Student: The target is 2,3-dehydroadipyl-CoA hydratase: MSELIVSRQQRVLLLTLNRPAARNALNNALLMQLVNELEAAATDTSISVCVITGNARFFAAGADLNEMAEKDLAATLNDTRPQLWARLQAFNKPLIAAVNGYALGAGCELALLCDVVVAGENARFGLPEITLGIMPGAGGTQRLIRSVGKSLASKMVLSGESITAQQAQQAGLVSDVFPSDLTLEYALQLASKMARHSPLALQAAKQALRQSQEVALQAGLAQERQLFTLLAATEDRHEGISAFLQKRTPDFKGR

The starting minibinder is: SKYEEAKVVMEATKRIFSAAIGIVDNTDPGDTEAYKAAEELLDAAREAFSVALKEWLKEERPILQ

The two are predicted to dock like this:
Amino acid sequence: MSELIVSRQQRVLLLTLNRPAARNALNNALLMQLVNELEAAATDTSISVCVITGNARFFAAGADLNEMAEKDLAATLNDTRPQLWARLQAFNKPLIAAVNGYALGAGCELALLCDVVVAGENARFGLPEITLGIMPGAGGTQRLIRSVGKSLASKMVLSGESITAQQAQQAGLVSDVFPSDLTLEYALQLASKMARHSPLALQAAKQALRQSQEVALQAGLAQERQLFTLLAATEDRHEGISAFLQKRTPDFKGR
Amino acid sequence: SKYEEAKVVMEATKRIFSAAIGIVDNTDPGDTEAYKAAEELLDAAREAFSVALKEWLKEERPILQ
């Protein structure tokens, strides 16, 4: 059975983490499969939105500790995992995490990398690396604080304590909490709703949202305006305005 | 419309579900009787929301085709 299950629902790509015996630990092989699928999806005009999910008990329980334990300093410095994470971050289409059960360590970092996180009521989020004498190594310290604020992020990272789906929603990590057996169904419906929109507009909007965390406000506003202005040259912008004025459903082509 | 009616029920049951989670979270598990009552409320709220969410998702699907 494949450790990454790939399926499609119209213009939505679903990636299911499938290492149940390892609690979906994100070893290098699984990360590479994720990277390969997202990079293929990035250039596939039939795919507009991607969803990542796990199983009922685990979204992903972290990195593979056996792989980590075998790396000395030199191997850690030469590790390809940072480049894999950078390639995941470069994905330019909307990315939704549908989280049931545990999202811990690198699993939490994968959820934080996604544009939207939707959780089942049984979901738990945490960065417990401190309990192993290490720290989050794939963006947890940087993305968690931007998602839930300084004090909660510091508590989670420095104590290793996890938070519930409700706490994650209250803090802004998670947009919605559902009965766990319906988390994925809702996420796929949200993805399908996004997929009805212009792919160019989605990609430009995601880029603008992502850039807001990288630059000062005035530079971010300038970049937003440039992206907005480039959309004026698209056929889809004309179609969107025309369809609205004619009270019909737009037919976006991604051009 | 059926869509708008389903959405109203789904959103109302979602608010009740969220409140019921909060009640469980704020109930001392050592207070066994109160905790069991909070869990029973959550079970009922979850069922009502699950039914309403499934009905709303049915109405949303034709829009996505």

Tutor: All structures and binding outcomes here come from computation, not measurement.

Student: The first trial changes the binder's phenylalanine 49 to isoleucine and arginine 61 to lysine, both in helix 2. What happens?

Tutor: Computed binding drops sharply. Ile49 still lies against target Phe178 and Pro179, though with a smaller side chain, and Lys61 loses arginine's salt bridge to target Glu185. Either could be responsible.

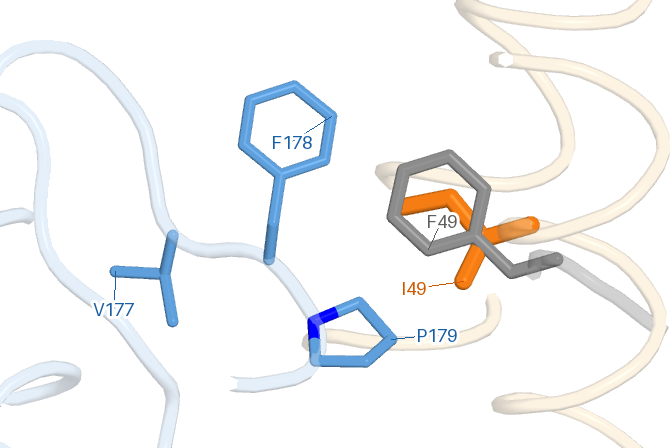
Phenylalanine 49 to isoleucine beside target Phe178 and Pro179, with the old side chain gray, the new orange and target residues blue. Here and below, any dashes link polar atoms that lie close in one sampled model; the discussion ignores those that don't recur across predictions.

Student: What about phenylalanine 49 to arginine, with glutamate 60 to aspartate?

Tutor: The design is far less likely to bind, by the model, which finds no reliable placement for it. A charge probably suits the nonpolar target Phe178 and Pro179 poorly, and aspartate may fall short of target Gln189, which Glu60 touches.

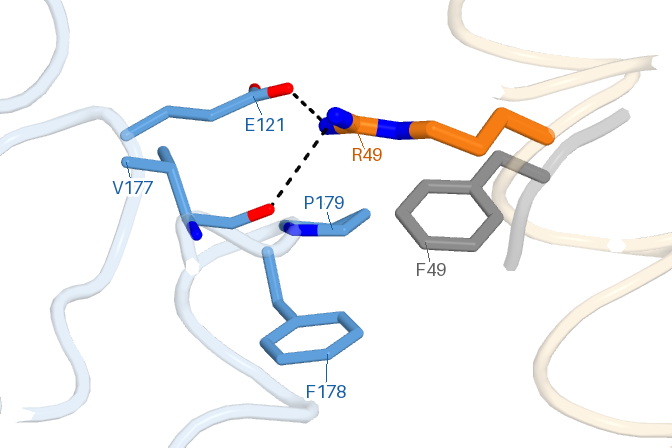
Phenylalanine 49 to arginine, near target Phe178 and Pro179.

Student: And leucine 42 to glutamate with glutamate 60 to tyrosine, also in helix 2?

Tutor: Computed binding falls steeply, and the pose is uncertain. Leu42 only grazes target Glu121, but an acid there might repel it. Tyrosine also replaces a flexible, charged side chain with a bulky ring beside target Gln189.

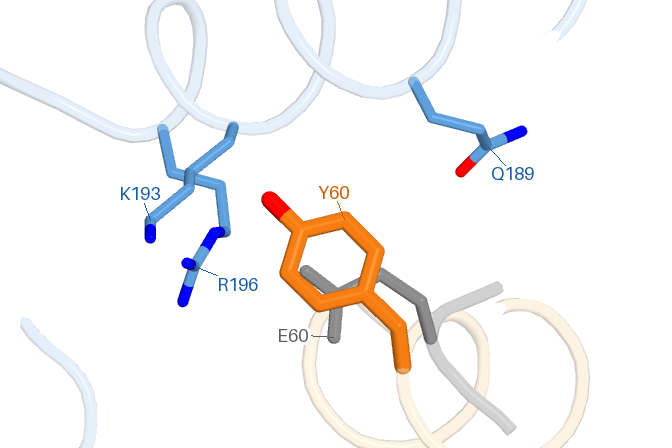
Glutamate 60 to tyrosine, near target Gln189, Lys193 and Arg196.

Student: Next comes arginine 61 to lysine with isoleucine 63 to glutamate.

Tutor: Computed binding holds about level, so the incumbent stays. The links to target Glu185 and Arg196 at these positions go, but Lys61 rests on target Gln189 and binder Glu60 pairs with Arg196, perhaps compensating. Lysine is tolerable here, which casts suspicion on Ile49 in the first trial.

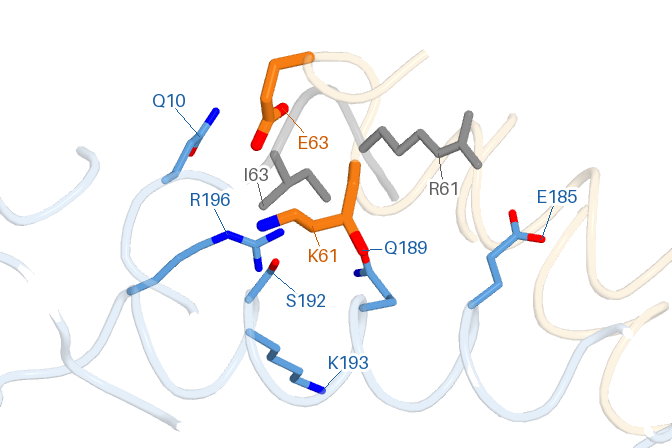
Arginine 61 to lysine and isoleucine 63 to glutamate, near target Glu185, Gln189 and Arg196.

Student: Leucine 42 to glutamine and arginine 61 to aspartate?

Tutor: Computed binding goes down. Gln42 remains marginal, while Asp61 swaps the salt bridge with target Glu185 for one with Lys193, and binder Glu60 leaves target Gln189. The new pairing apparently doesn't cover the losses.

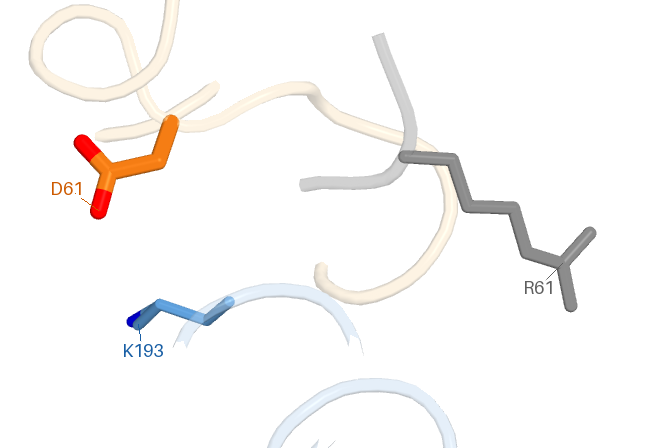
Arginine 61 to aspartate near target Lys193, with the old binder overlaid on the new pose.

Student: How about aspartate 25 to glutamate in helix 1, with alanine 44 to glycine in helix 2?

Tutor: Computed binding goes up, and this becomes the incumbent. Asp25 has no lasting target contact, whereas glutamate, one carbon longer, lies against target Thr164 and hydrogen bonds to it. That reach plausibly explains the gain, though Gly44, which makes no stable contact, could contribute indirectly.

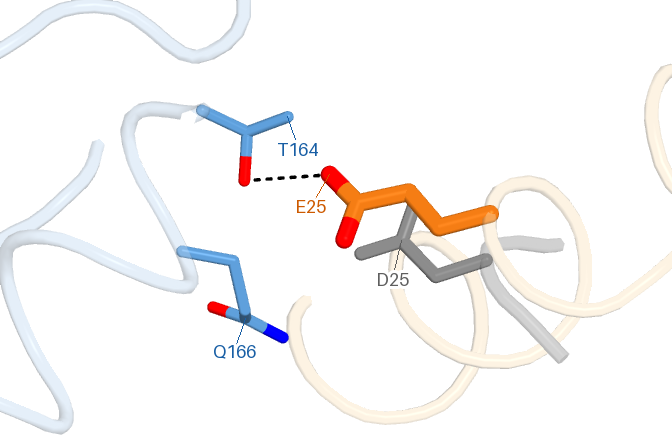
Aspartate 25 to glutamate, near target Thr164 and Gln166.

Student: On that design, isoleucine 21 to tyrosine and leucine 64 to methionine?

Tutor: By the model, it is much less likely to bind. Tyr21 keeps the contact with target Gln166, but binder Ser18 loses its backbone hydrogen bond there, and binder Phe17 leaves target Phe178 and Pro179. The larger ring may displace helix 1. Position 64 trades light contacts around target Ser192 for a faint one with Lys247.

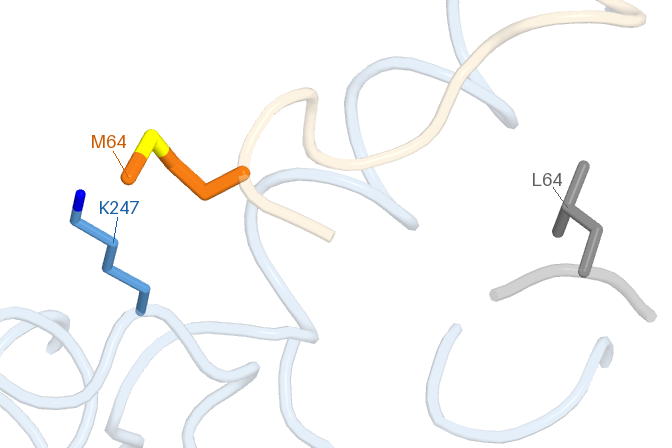
Leucine 64 to methionine near target Lys247, with the old binder overlaid on the new pose.

Student: Phenylalanine 17 to isoleucine, with leucine 53 to tryptophan?

Tutor: Computed binding goes far down, with no dependable pose. In the incumbent, Phe17 covers target Glu121, Phe178 and Pro179, while Leu53 meets Phe178 and Leu182 from the other helix. Shrinking one and enlarging the other probably spoils their shared fit.

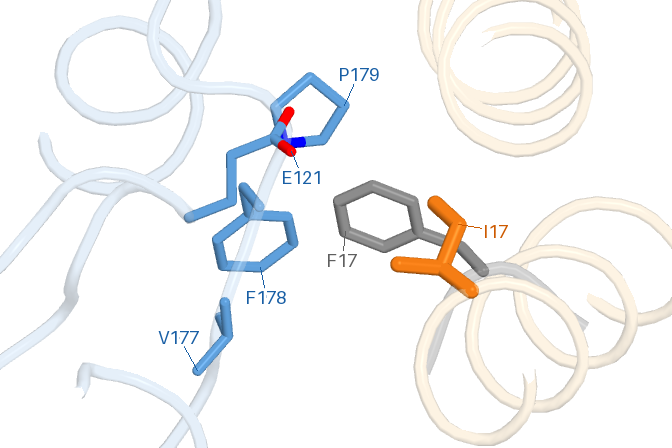
Phenylalanine 17 to isoleucine near target Phe178 and Pro179, with the variant overlaid on the earlier pose.

Student: What follows from leucine 57 to tyrosine and isoleucine 63 to glutamine?

Tutor: A large fall in computed binding. Tyr57 retains target Glu185 and Gln189 but loses Tyr186, and binder Arg61 loses its salt bridge. Ile63 only brushes target Gln10, so crowding by the ring seems likelier to matter than losing that contact.

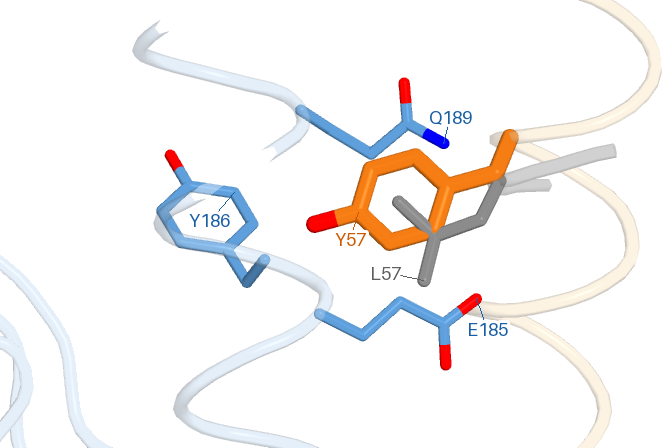
Leucine 57 to tyrosine, near target Glu185, Tyr186 and Gln189.

Student: Glutamate 25 to isoleucine, with phenylalanine 49 to isoleucine?

Tutor: The model rates it far less likely to bind and cannot place it reliably. Isoleucine's side chain cannot hydrogen bond to target Thr164, and the ring against target Phe178 and Pro179 is gone too.

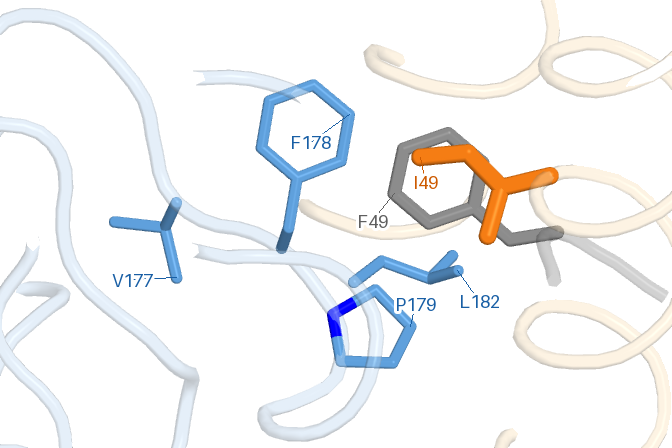
Phenylalanine 49 to isoleucine, near target Phe178, Pro179 and Leu182.

Student: Glutamate 25 to lysine, with leucine 42 to phenylalanine?

Tutor: Computed binding declines steeply. Lys25 gives up target Thr164 and merely skims Gln166 and Gln167, while Phe42 adds no real contact. Binder Ser18's hydrogen bond and binder Glu60's salt bridge to target Lys193 also disappear. Lysine has length, but cannot accept a hydrogen bond as glutamate can.

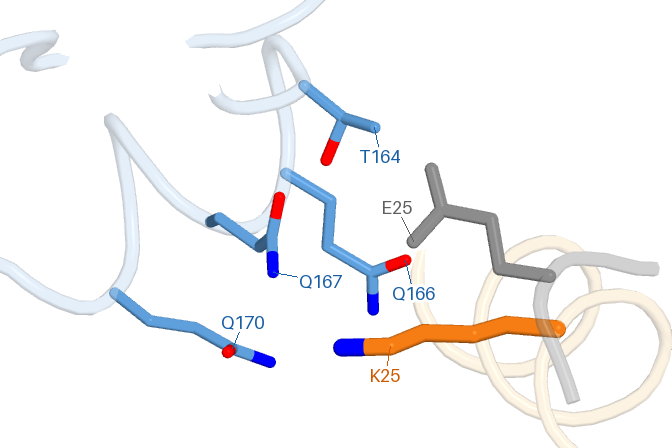
Glutamate 25 to lysine, near target Thr164, Gln166 and Gln167.

Student: And phenylalanine 17 to isoleucine with glutamate 25 to glutamine?

Tutor: Binding becomes much less likely, by the model, and the pose is unresolved. Glutamine could in principle still hydrogen bond to target Thr164, so I suspect the missing ring over target Phe178 and Pro179, though neither mutation is tested alone.

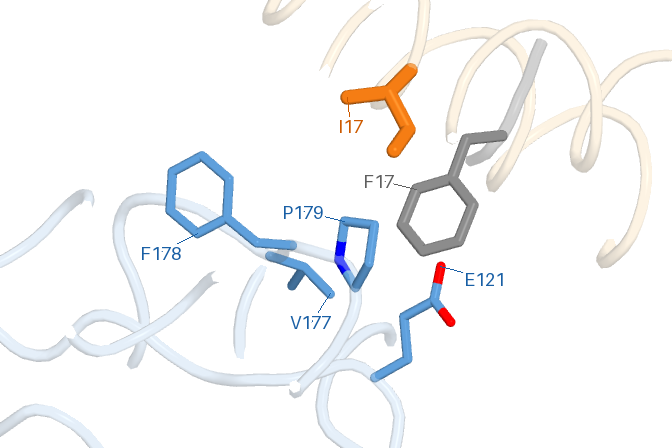
Phenylalanine 17 to isoleucine, near target Glu121, Phe178 and Pro179.

Student: Lysine 14 to glutamate in helix 1, with phenylalanine 49 to alanine?

Tutor: Computed binding plunges, leaving no trustworthy pose. Lys14 forms a salt bridge with target Asp176, which glutamate would be expected to repel. Alanine also offers little to cover target Phe178 and Pro179.

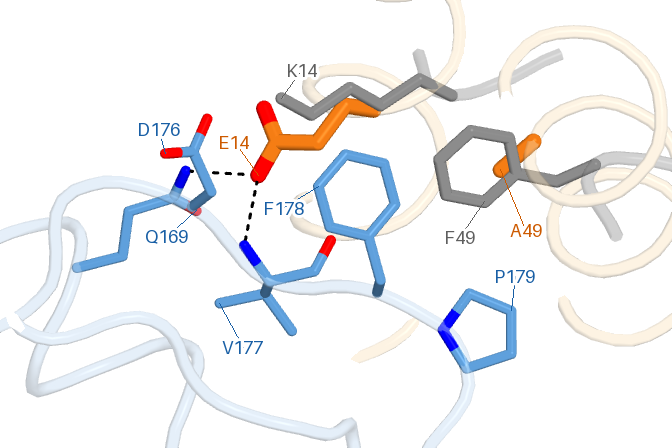
Lysine 14 to glutamate and phenylalanine 49 to alanine, near target Asp176, Phe178 and Pro179.

Student: In helix 2, arginine 46 to tyrosine and arginine 61 to lysine?

Tutor: Computed binding goes down heavily, and placement is again uncertain. The incumbent's arginines pair with target Glu121 and Glu185, respectively. Since Lys61 is tolerated in an earlier combination, losing the charge at 46 is the stronger suspect.

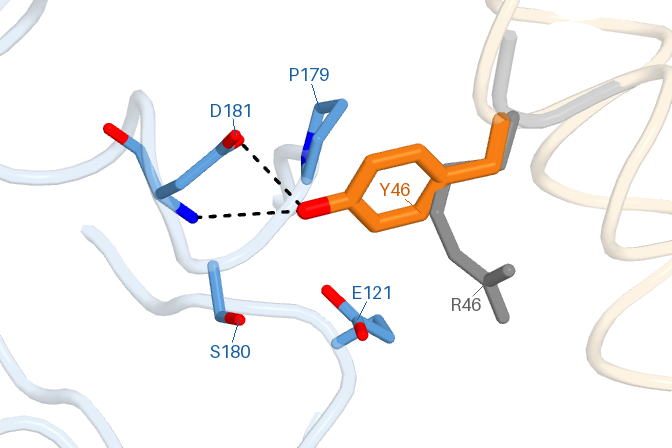
Arginine 46 to tyrosine, near target Glu121 and Pro179.

Student: Serine 50 to threonine, with tryptophan 56 to phenylalanine?

Tutor: This design is more likely to bind, by the model, and takes over as incumbent. Ser50 scarcely reaches target Leu182, while threonine, with its extra methyl, sits against it. Phe56 loses tryptophan's contact with target Tyr186, yet binder Leu57 and Ile63 gain backbone hydrogen bonds to target Gln189 and Arg196, respectively. Either mutation might help helix 2 settle.

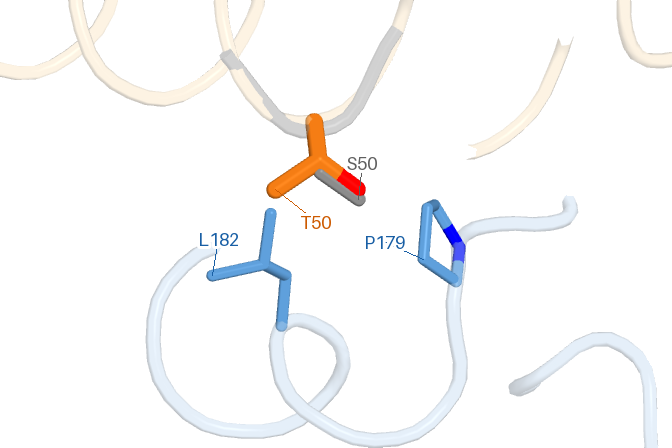
Serine 50 to threonine, near target Pro179 and Leu182.

Student: From there, glutamate 60 to arginine and leucine 64 to glutamate?

Tutor: Computed binding drops a long way. Glu60 hydrogen bonds to target Gln189 and pairs with Lys193, while Leu64 lies across both, plus Ser192 and Arg196. Neither replacement keeps a stable contact, and binder Arg61 and Ile63 lose their polar links. Charge repulsion and lost nonpolar packing may together loosen this end.

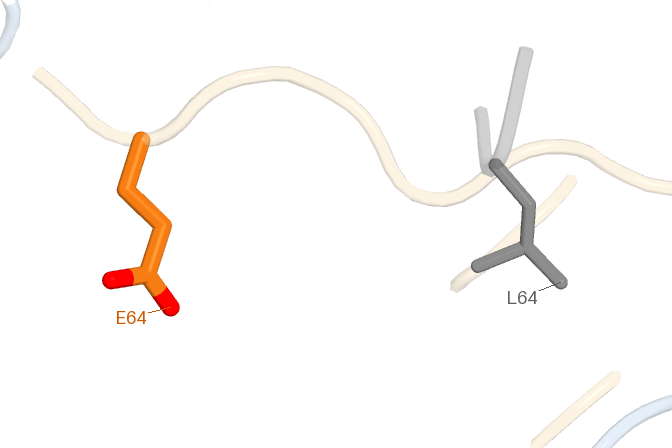
Leucine 64 to glutamate, with the old binder overlaid on the new pose and no target residue close enough to draw.

Student: Arginine 46 to methionine and arginine 61 to leucine?

Tutor: It is far less likely to bind, by the model. Met46 still touches target Glu121 and Pro179, but both arginines' salt bridges vanish, along with Arg61's hydrogen bond to target Gln189. Nonpolar contact seems a poor substitute for charge here.

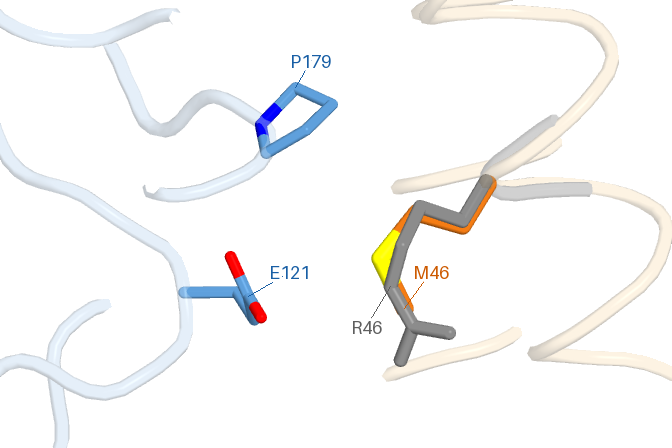
Arginine 46 to methionine, near target Glu121 and Pro179.

Student: Which design is best overall?

Tutor: The one carrying Glu25, Gly44, Thr50 and Phe56, with computed binding far above the start and a confidently predicted interface: SKYEEAKVVMEATKRIFSAAIGIVENTDPGDTEAYKAAEELLDGAREAFTVALKEFLKEERPILQ

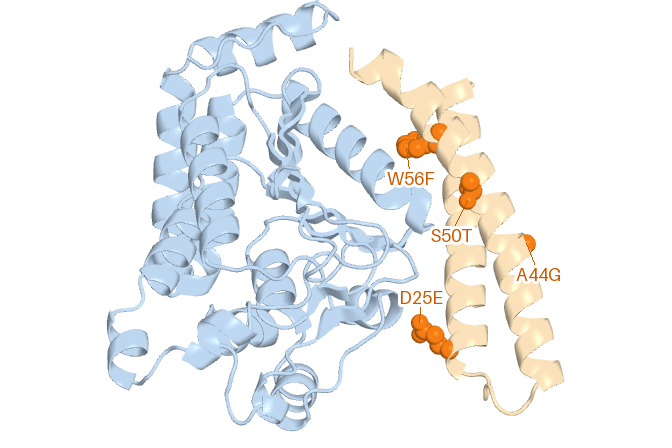
The final complex, with the target pale blue, the binder pale orange and side chains differing from the start as orange spheres.

Student: What does this target want from a binder?

Tutor: The predictions favor a nonpolar center: binder Phe17 and Phe49 over target Phe178 and Pro179, with Thr50 and Leu53 against target Leu182. Around it they favor complementary charges: binder Lys14, Arg46, Arg61 and Glu60 facing target Asp176, Glu121, Glu185 and Lys193, respectively. Binder Glu25 supplies the reach to target Thr164, and Leu64 covers the target helix from Gln189 to Arg196.

They disfavor replacing either central phenylalanine, putting bulky rings at 21, 53 or 57, and removing or reversing those charges. Because the mutations come in pairs, each position's individual role remains an inference.